Client: The target is an HxlR family transcriptional regulator from Candidatus Micrarchaeota: MEEDAKQKCKTMDYMLDVFGKKWATRIFLRLLYAEKKMGFNEILRATPGINPKMLSDRLKSLEKHGLIKREVETSPIRTYYSLTEAGRDFRGAIEAMLAWNKKWDVITHSKNP

The starting design is a 65-residue minibinder: PLKHLTEEQIDIVDEVADLFLTRAAELKEELKNGPEDPEETARELMDVMDTFFDLIKDFAEYLNQ

This is the structural model for those sequences.
């Protein structure tokens, strides 16, 4: 039957559940391309306009879906976030989206400087 | 391969992902609400999904170019 279509539907539902929420993609990208793990307040400052409750909810969602991990250090006590191996696998998709956009000139922010 | 993104690139990726995800969500909602042509609406949803899935699935080609 349409096993391939069922797989695509499940993947889309996953993507909608994670990235269909405001701020989720931007938070994920900050972590994906960060040179090191980031604390909660670092992410908050890097994501203008978000409030702490929204950030907490988005981080919990990304963690629940296996894209980031939360680690607690104890001297001093600090919480850090970083990508899982599965989360890091999205770098190719990010580059593909940028290339697709450039090829088809879909979203333009200043093409002729 | 990219080592970091500019703010413009972050905006572009966010907007591209939102384009596909928002359209998919709209079509799913339309299916729930009884569209005039359910089969065409479902076909459009599958087309959006196929396109987005190809971007996610084929990322290795861009890494090697």
């Amino acid at each position: 039957m349409e096993e391939d279509a069922k797989q695509k539907c499940k993947t889309m539902d996953y993507m909608l559940d994670v990235f269909g929420k405001k701020w989720a993609t931007r938070i994920f990208l900050r972590l994906l391309y960060a040179e090191k793990k980031m604390g909660f307040n670092e992410i908050l400052r890097a994501t203008p306009g978000i409030n702490p409750k929204m950030l907490s909810d988005r981080l919990k969602s990304l963690e629940k879906h296996g894209l980031i991990k939360r680690e607690v250090e104890t001297s001093p006590i600090r919480t850090y976030y970083s990508l899982t191996e599965a989360g890091r696998d999205f770098r190719g998709a990010i580059e593909a989206m940028l290339a697709w956009n450039k090829k088809w000139d879909v979203i333009t922010h200043s093409k002729n400087p | 391969p990219l080592k970091h993104l500019t703010e413009e690139q972050i905006d572009i990726v966010d907007e591209v992902a939102d384009l596909f995800l928002t359209r998919a969500a709209e079509l799913k909602e339309e299916l729930k609400n009884g569209p005039e042509d359910p089969e065409e609406t479902a076909r459009e949803l599958m087309d959006v999904m196929d396109t987005f899935f190809d971007l996610i699935k084929d990322f290795a080609e861009y890494l090697n170019q």

Where do they meet?

Consultant: Two binder helices lie against a mostly helical site. Its nonpolar part includes target Met12, Met15, Phe19, Ile94, Met97, Leu98 and Trp100, with charged residues such as Lys8, Arg26 and Arg30 around it. All structures and binding outcomes here are computed, and none has been measured.

Client: If we make Ile12Glu, do we lose affinity?

Consultant: Yes, predicted affinity falls, so we keep Ile12. In the first helix, it rests against target Leu98 and Asn101. Glutamate still touches Leu98 and hydrogen-bonds to Asn101, but that probably doesn't repay the cost of putting a charge beside a leucine.

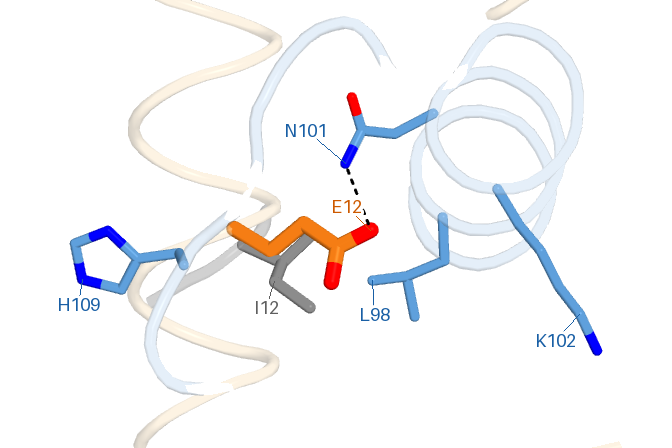
Ile12Glu near target Leu98 and Asn101, with the old side chain gray, the new one orange and target residues blue. The close-ups each come from a single predicted structure, whose polar contacts are dashed; the text counts only contacts that most of the models share.

Client: Tell me whether Glu15Gln with Tyr62Arg affects how the binder binds the target.

Consultant: It seems to: predicted binding improves, and this variant becomes the parent sequence, the base for further swaps. Tyr62, in the second helix, has no stable partner, whereas arginine lies against target Ala86 and forms a salt bridge with Asp89. Gln15, in the first helix, keeps target Ile107 but gives up a hydrogen bond to His109. The new charge pair is the likelier cause, though neither swap is tested alone.

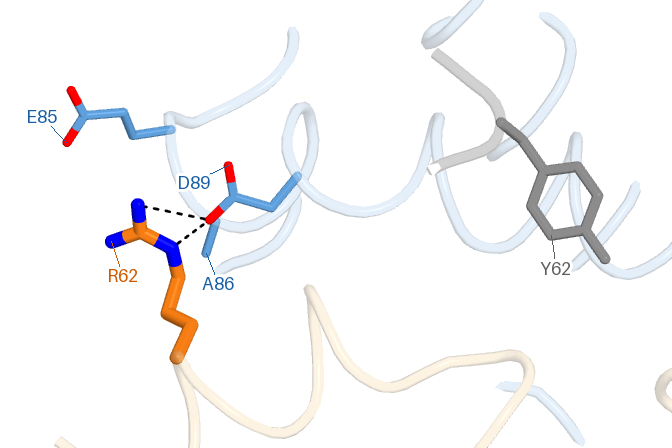
Tyr62Arg near target Glu85, Ala86 and Asp89, with the old binder laid onto the new pose.

Client: If you can, please tell me: with the Phe52Asn and Leu63Gln variant, does the binder become less sticky toward the target?

Consultant: Yes, far less sticky in the prediction, so the parent sequence stands. On the second helix, Phe52 nestles among target Met12, Met15 and Met97, while Leu63 meets Thr11 and Tyr14. Neither amide holds a contact. Flexible methionines mould well around an aromatic ring, so losing it plausibly accounts for much of the drop.

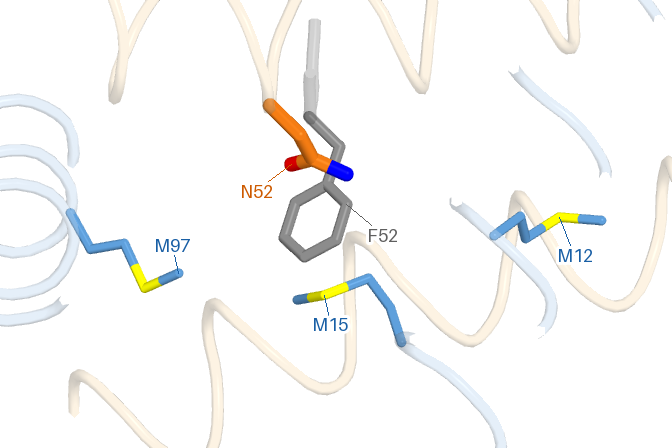
Phe52Asn with target Met12, Met15 and Met97.

Client: If we make Val16Ile, Ala17Met and Phe53Trp, do we lose affinity?

Consultant: No, we are predicted to gain it, and all three enter the parent sequence. In the first helix, Ala17 only grazes target Met97, but methionine reaches Met15, Phe19, Thr25, Phe90 and Met97. Ile16 keeps valine's partners, target Met97, Trp100 and Asn101. On the second helix, Trp53 adds target Gln7 to Lys8 and Thr11. Filling nonpolar space at 17 looks most important, but that is an inference.

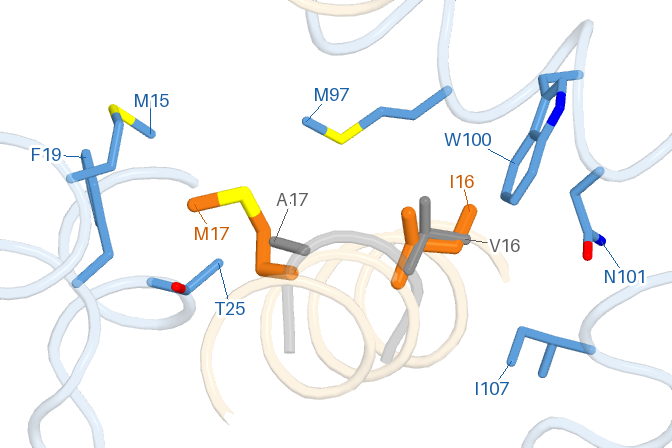
Val16Ile and Ala17Met among target Met15, Phe19, Thr25, Met97, Trp100 and Asn101.

Client: Tell me whether Pro1Ser affects how the binder binds the target.

Consultant: It doesn't appear to in the model, and Pro1 stays. Either residue at this tip of the chain merely brushes target Glu95, so little is at stake.

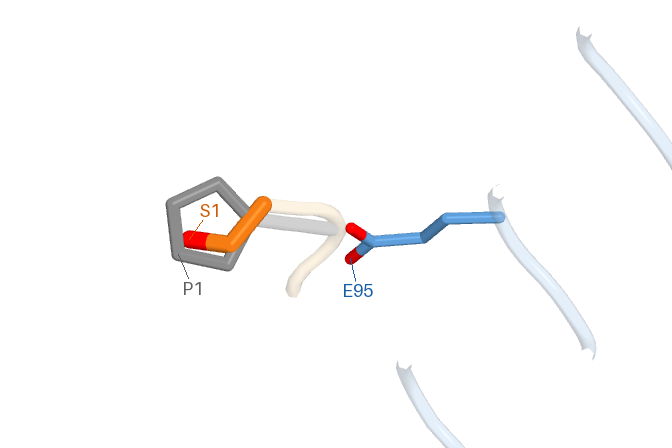
Pro1Ser beside target Glu95.

Client: With Val13Ile and Ile56Gln, does the binder become less sticky?

Consultant: Yes, it is predicted to be less sticky, so neither is kept. Ile13 meets the same target Leu29, Ile94 and Leu98 as valine. In the second helix, Ile56 sits against target Met15, Phe90 and Ala93; glutamine keeps Met15 and picks up Thr11 but leaves the other two. A polar amide probably suits that oily patch poorly.

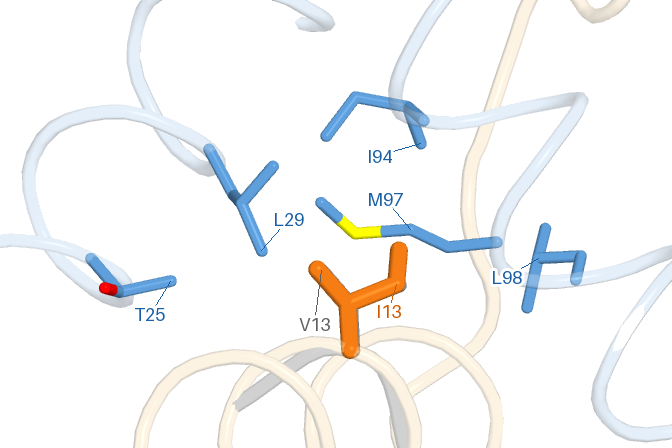
Val13Ile near target Leu29, Ile94 and Leu98.

Client: If we make Ile10Leu and Leu21Met, do we lose affinity?

Consultant: No, predicted affinity is kept, but without a gain the parent sequence stays. Both sit in the first helix. Leu10 adds target Arg26 and Arg30 to Leu29, and Met21 adds Gly20 to Met15, Leu16 and Phe19. Binder Asp14 loses some contact with target Arg26. These similar nonpolar side chains seem to do much the same job.

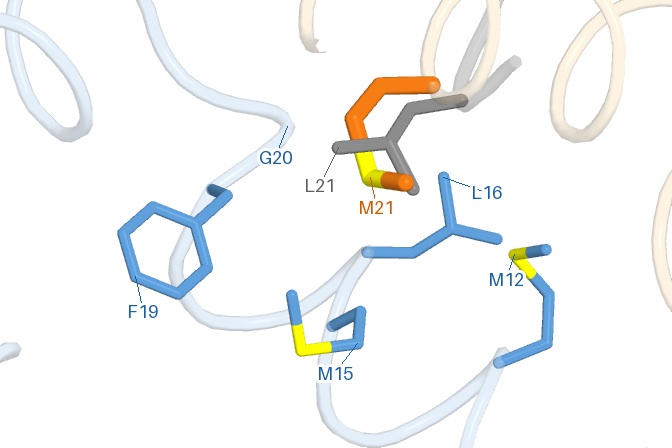
Leu21Met near target Met15, Leu16, Phe19 and Gly20.

Client: Tell me whether Leu2Glu with Leu19Met affects binding.

Consultant: It seems to: computed binding weakens, and both are dropped. In the opening loop, Leu2 leans on target Glu95, and its backbone hydrogen-bonds to Arg91 and Glu95. Glutamate loses all of this, perhaps repelled by Glu95. Met19, in the first helix, reaches target Trp100 and Val106, where leucine only skims Val106, but that apparently doesn't compensate.

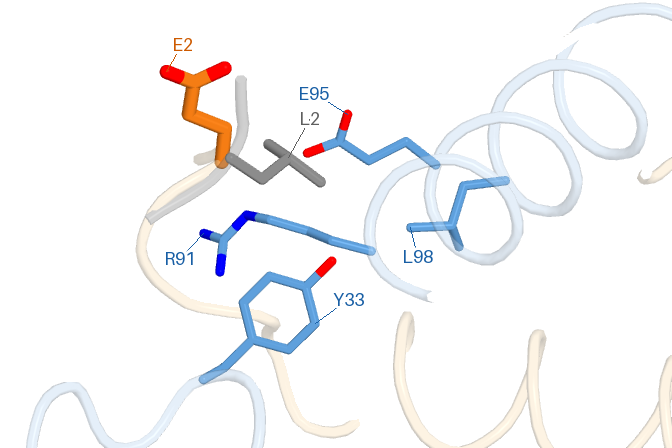
Leu2Glu near target Arg91 and Glu95.

Client: With Met17Ser, Phe20Tyr and Leu21Phe, does the binder become less sticky?

Consultant: Yes, far less sticky by prediction, so we keep the parent sequence. No reliable bound arrangement emerges, leaving the new contacts unknown. Beforehand, Met17 fills its nonpolar pocket, Phe20 rests on target Trp100, and Leu21 covers target Met15, Leu16 and Phe19. Serine could leave a cavity and the larger side chains could crowd their neighbours, but the effects can't be separated.

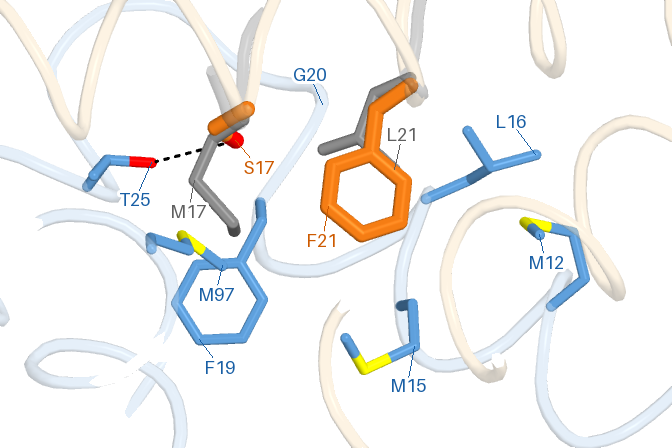
Leu21Phe and Met17Ser with target Met15, Leu16, Phe19, Thr25 and Met97.

Client: If we make Trp53Met, Ile56Phe and Leu63Trp, do we lose affinity?

Consultant: Yes, modelled affinity falls, and none is carried forward. Met53 keeps target Thr11 but lets go of Gln7 and Lys8. Phe56 adds target Met97, while binder Met17 loses target Phe90, which may reflect crowding. Trp63 touches target Tyr14 just as leucine does. Either the smaller side chain at 53 or the added bulk could be responsible.

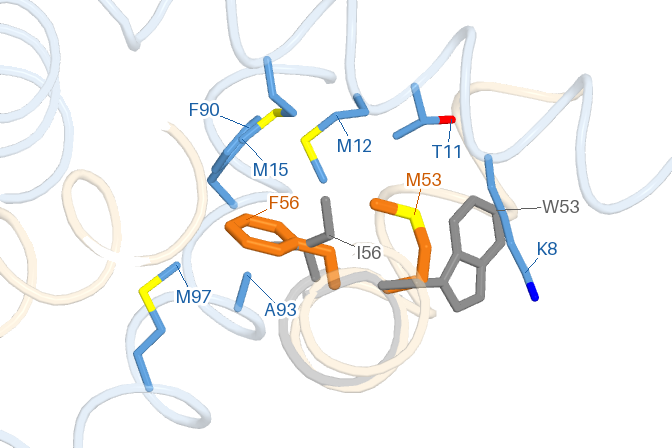
Ile56Phe and Trp53Met near target Lys8, Thr11, Met15, Phe90, Ala93 and Met97.

Client: Tell me whether Leu55Val with Phe59Tyr affects binding.

Consultant: It seems to: predicted binding weakens greatly, so the parent sequence stands. Both are in the second helix. Val55 retains target Met97 and Trp100. Phe59 fits among target Tyr14, Leu67, Asp89 and Phe90, but tyrosine ends up by Ala96, hydrogen-bonded to Glu95. Binder Met17 also loses target Thr25 and Phe90. The pocket may have no room for a hydroxyl, forcing the binder to shift.

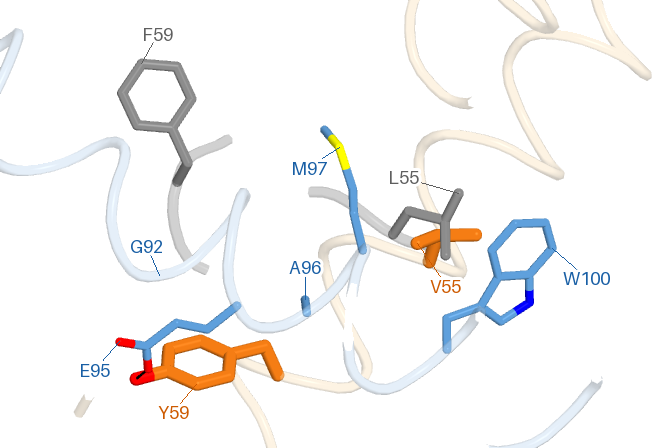
Phe59Tyr and Leu55Val near target Glu95, Ala96, Met97 and Trp100, with the old binder laid onto the new pose.

Client: With Pro35Ala, does the binder become less sticky?

Consultant: No, it is predicted to be about equally sticky, and Pro35 stays. Neither residue engages the target from this loop between the helices. Binder Arg62 picks up a salt bridge with target Glu85, without evident benefit.

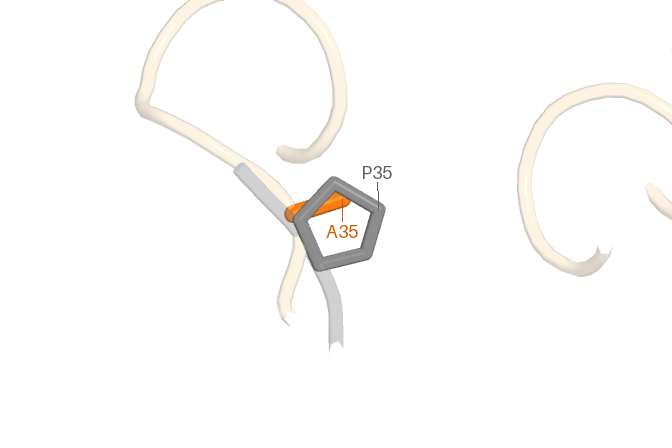
Pro35Ala, with no target residue close enough to be drawn.

Client: If we make Leu2Ile and Glu8Asp, do we lose affinity?

Consultant: No, computed affinity is kept, and the parent sequence is unchanged. Ile2 preserves the backbone hydrogen bonds to target Arg91 and Glu95 and also touches Tyr33, suggesting that either branched nonpolar residue serves. Neither acid at position 8, in the first helix, has a lasting partner.

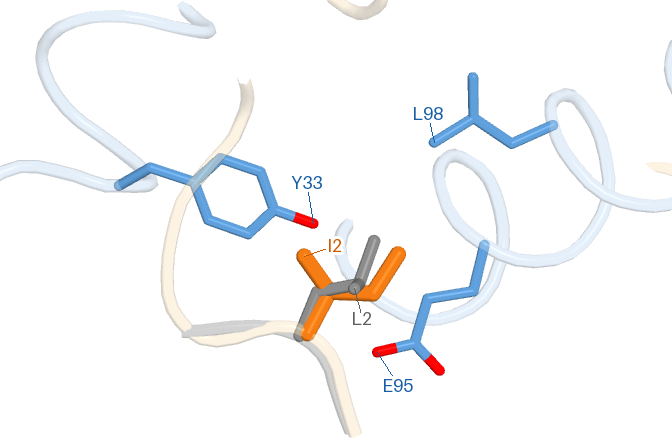
Leu2Ile near target Tyr33 and Glu95.

Client: Tell me whether Val13Leu with Leu55Gln affects binding.

Consultant: It seems to: predicted binding weakens, and we keep neither. Gln55 abandons target Met97 and Trp100 for Gly92, Ala93 and Ala96. Leu13 adds target Met97, but nearby binder Ile10 and Ile12 lose target Leu29 and Leu98, respectively. The cause could be polarity at 55, crowding at 13, or both.

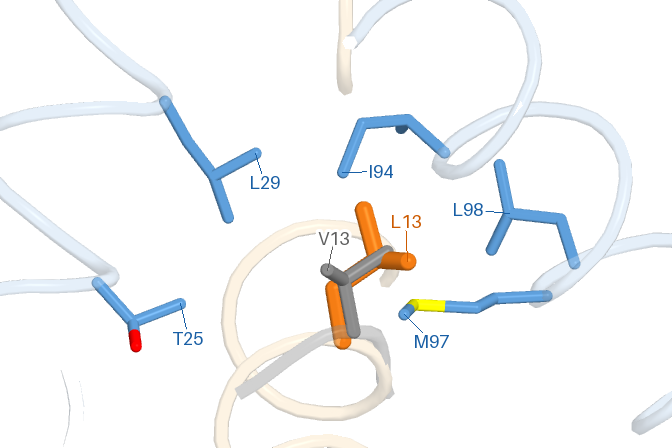
Val13Leu near target Leu29, Ile94, Met97 and Leu98.

Client: With Ala24Ile, does the binder become less sticky?

Consultant: No, it is predicted to become stickier, and Ile24 joins the parent sequence. Both residues touch target Met12 from the first helix, but isoleucine offers more nonpolar surface. Across on the second helix, Met49, Phe52 and Trp53 gain target Lys8, Met97 and Met12, respectively, suggesting a snugger fit overall. Here the credit belongs to a single swap.

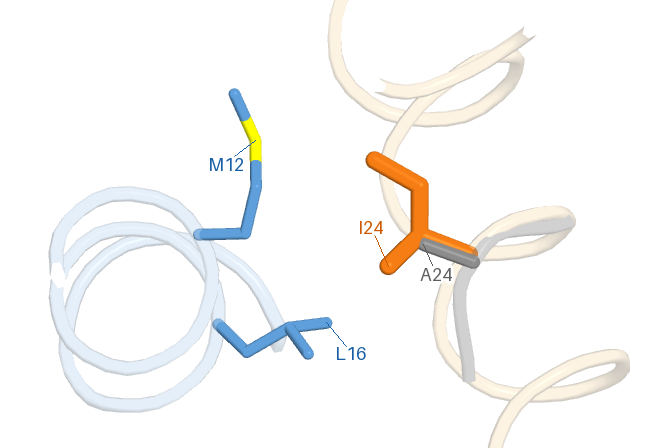
Ala24Ile beside target Met12 and Leu16.

Client: If we make Glu8Gln and Leu19Phe, do we lose affinity?

Consultant: No, predicted affinity holds level, so the parent sequence stays. Gln8 just brushes target Ser110, and Phe19 loses leucine's faint touch on target Val106. Both positions look peripheral.

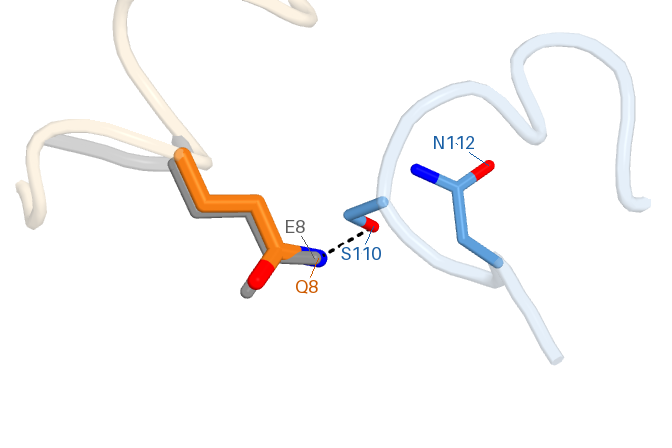
Glu8Gln near target Ser110 and Asn112.

Client: Tell me whether Glu7Arg with Asp14Ile affects binding.

Consultant: It doesn't appear to in the prediction, and neither is adopted. These first-helix swaps remove the salt bridges from Glu7 to target Arg30 and from Asp14 to target Arg26, though Ile14 still lies against Thr25 and Arg26. Those bridges may be worth little because water competes for the charges, or isoleucine's packing may offset their loss.

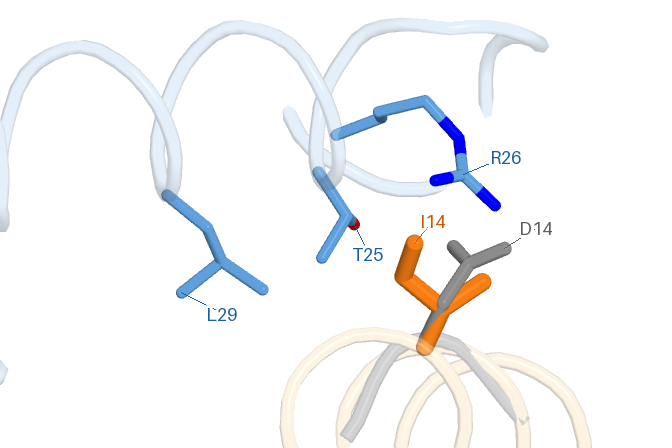
Asp14Ile near target Thr25, Arg26 and Leu29.

Client: With Leu21Ile, Ala60Tyr and Arg62Glu, does the binder become less sticky?

Consultant: Yes, less sticky as modelled, so all three are dropped. Arg62 pairs with target Glu85 and Asp89, whereas glutamate puts a like charge beside Asp89, a probable penalty. Ile21 also loses target Met15. Tyr60, on the second helix, hardly reaches target Thr11, much like alanine.

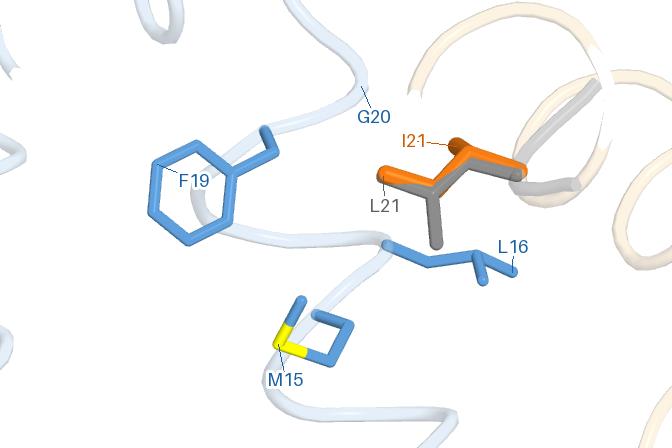
Leu21Ile near target Met15, Leu16, Phe19 and Gly20.

Client: Which design comes out best?

Consultant: The one carrying Glu15Gln, Val16Ile, Ala17Met, Ala24Ile, Phe53Trp and Tyr62Arg. It is predicted to bind far better than the start, with a confidently modelled interface: PLKHLTEEQIDIVDQIMDLFLTRIAELKEELKNGPEDPEETARELMDVMDTFWDLIKDFAERLNQ

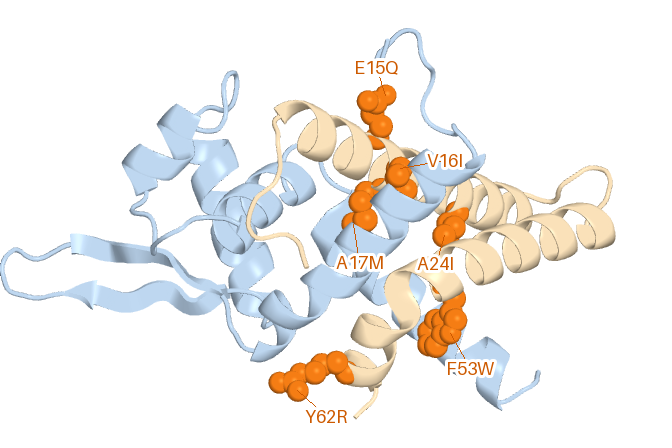
The final complex, with the target pale blue, the binder pale orange and side chains that differ from the start as orange spheres.

Client: So what does this target want from a binder?

Consultant: The predictions favor broad, closely fitted nonpolar contact from both helices. On the first, that means Ile12 and Val13 by target Leu98, Ile16 and Phe20 on Trp100, Met17 reaching toward Phe90, leucine or methionine at 21, and Ile24 against Met12. On the second, they favor Phe52 among the target's methionines, Trp53 by Lys8 and Thr11, aliphatic residues at 55 and 56, and Phe59 by Tyr14 and Phe90. At the edges, they favor leucine or isoleucine at 2 and arginine at 62, facing target Glu85 and Asp89.

They argue against acids at 2, 12 and 62, polar residues at 17, 52, 55 and 56, and tyrosine at 59, although all but the acid at 12 are judged alongside other swaps. Extra bulk seems useful only where there is space to fill. Binder positions 1, 8 and 35 look tolerant, and the salt bridges from 7 and 14 appear replaceable.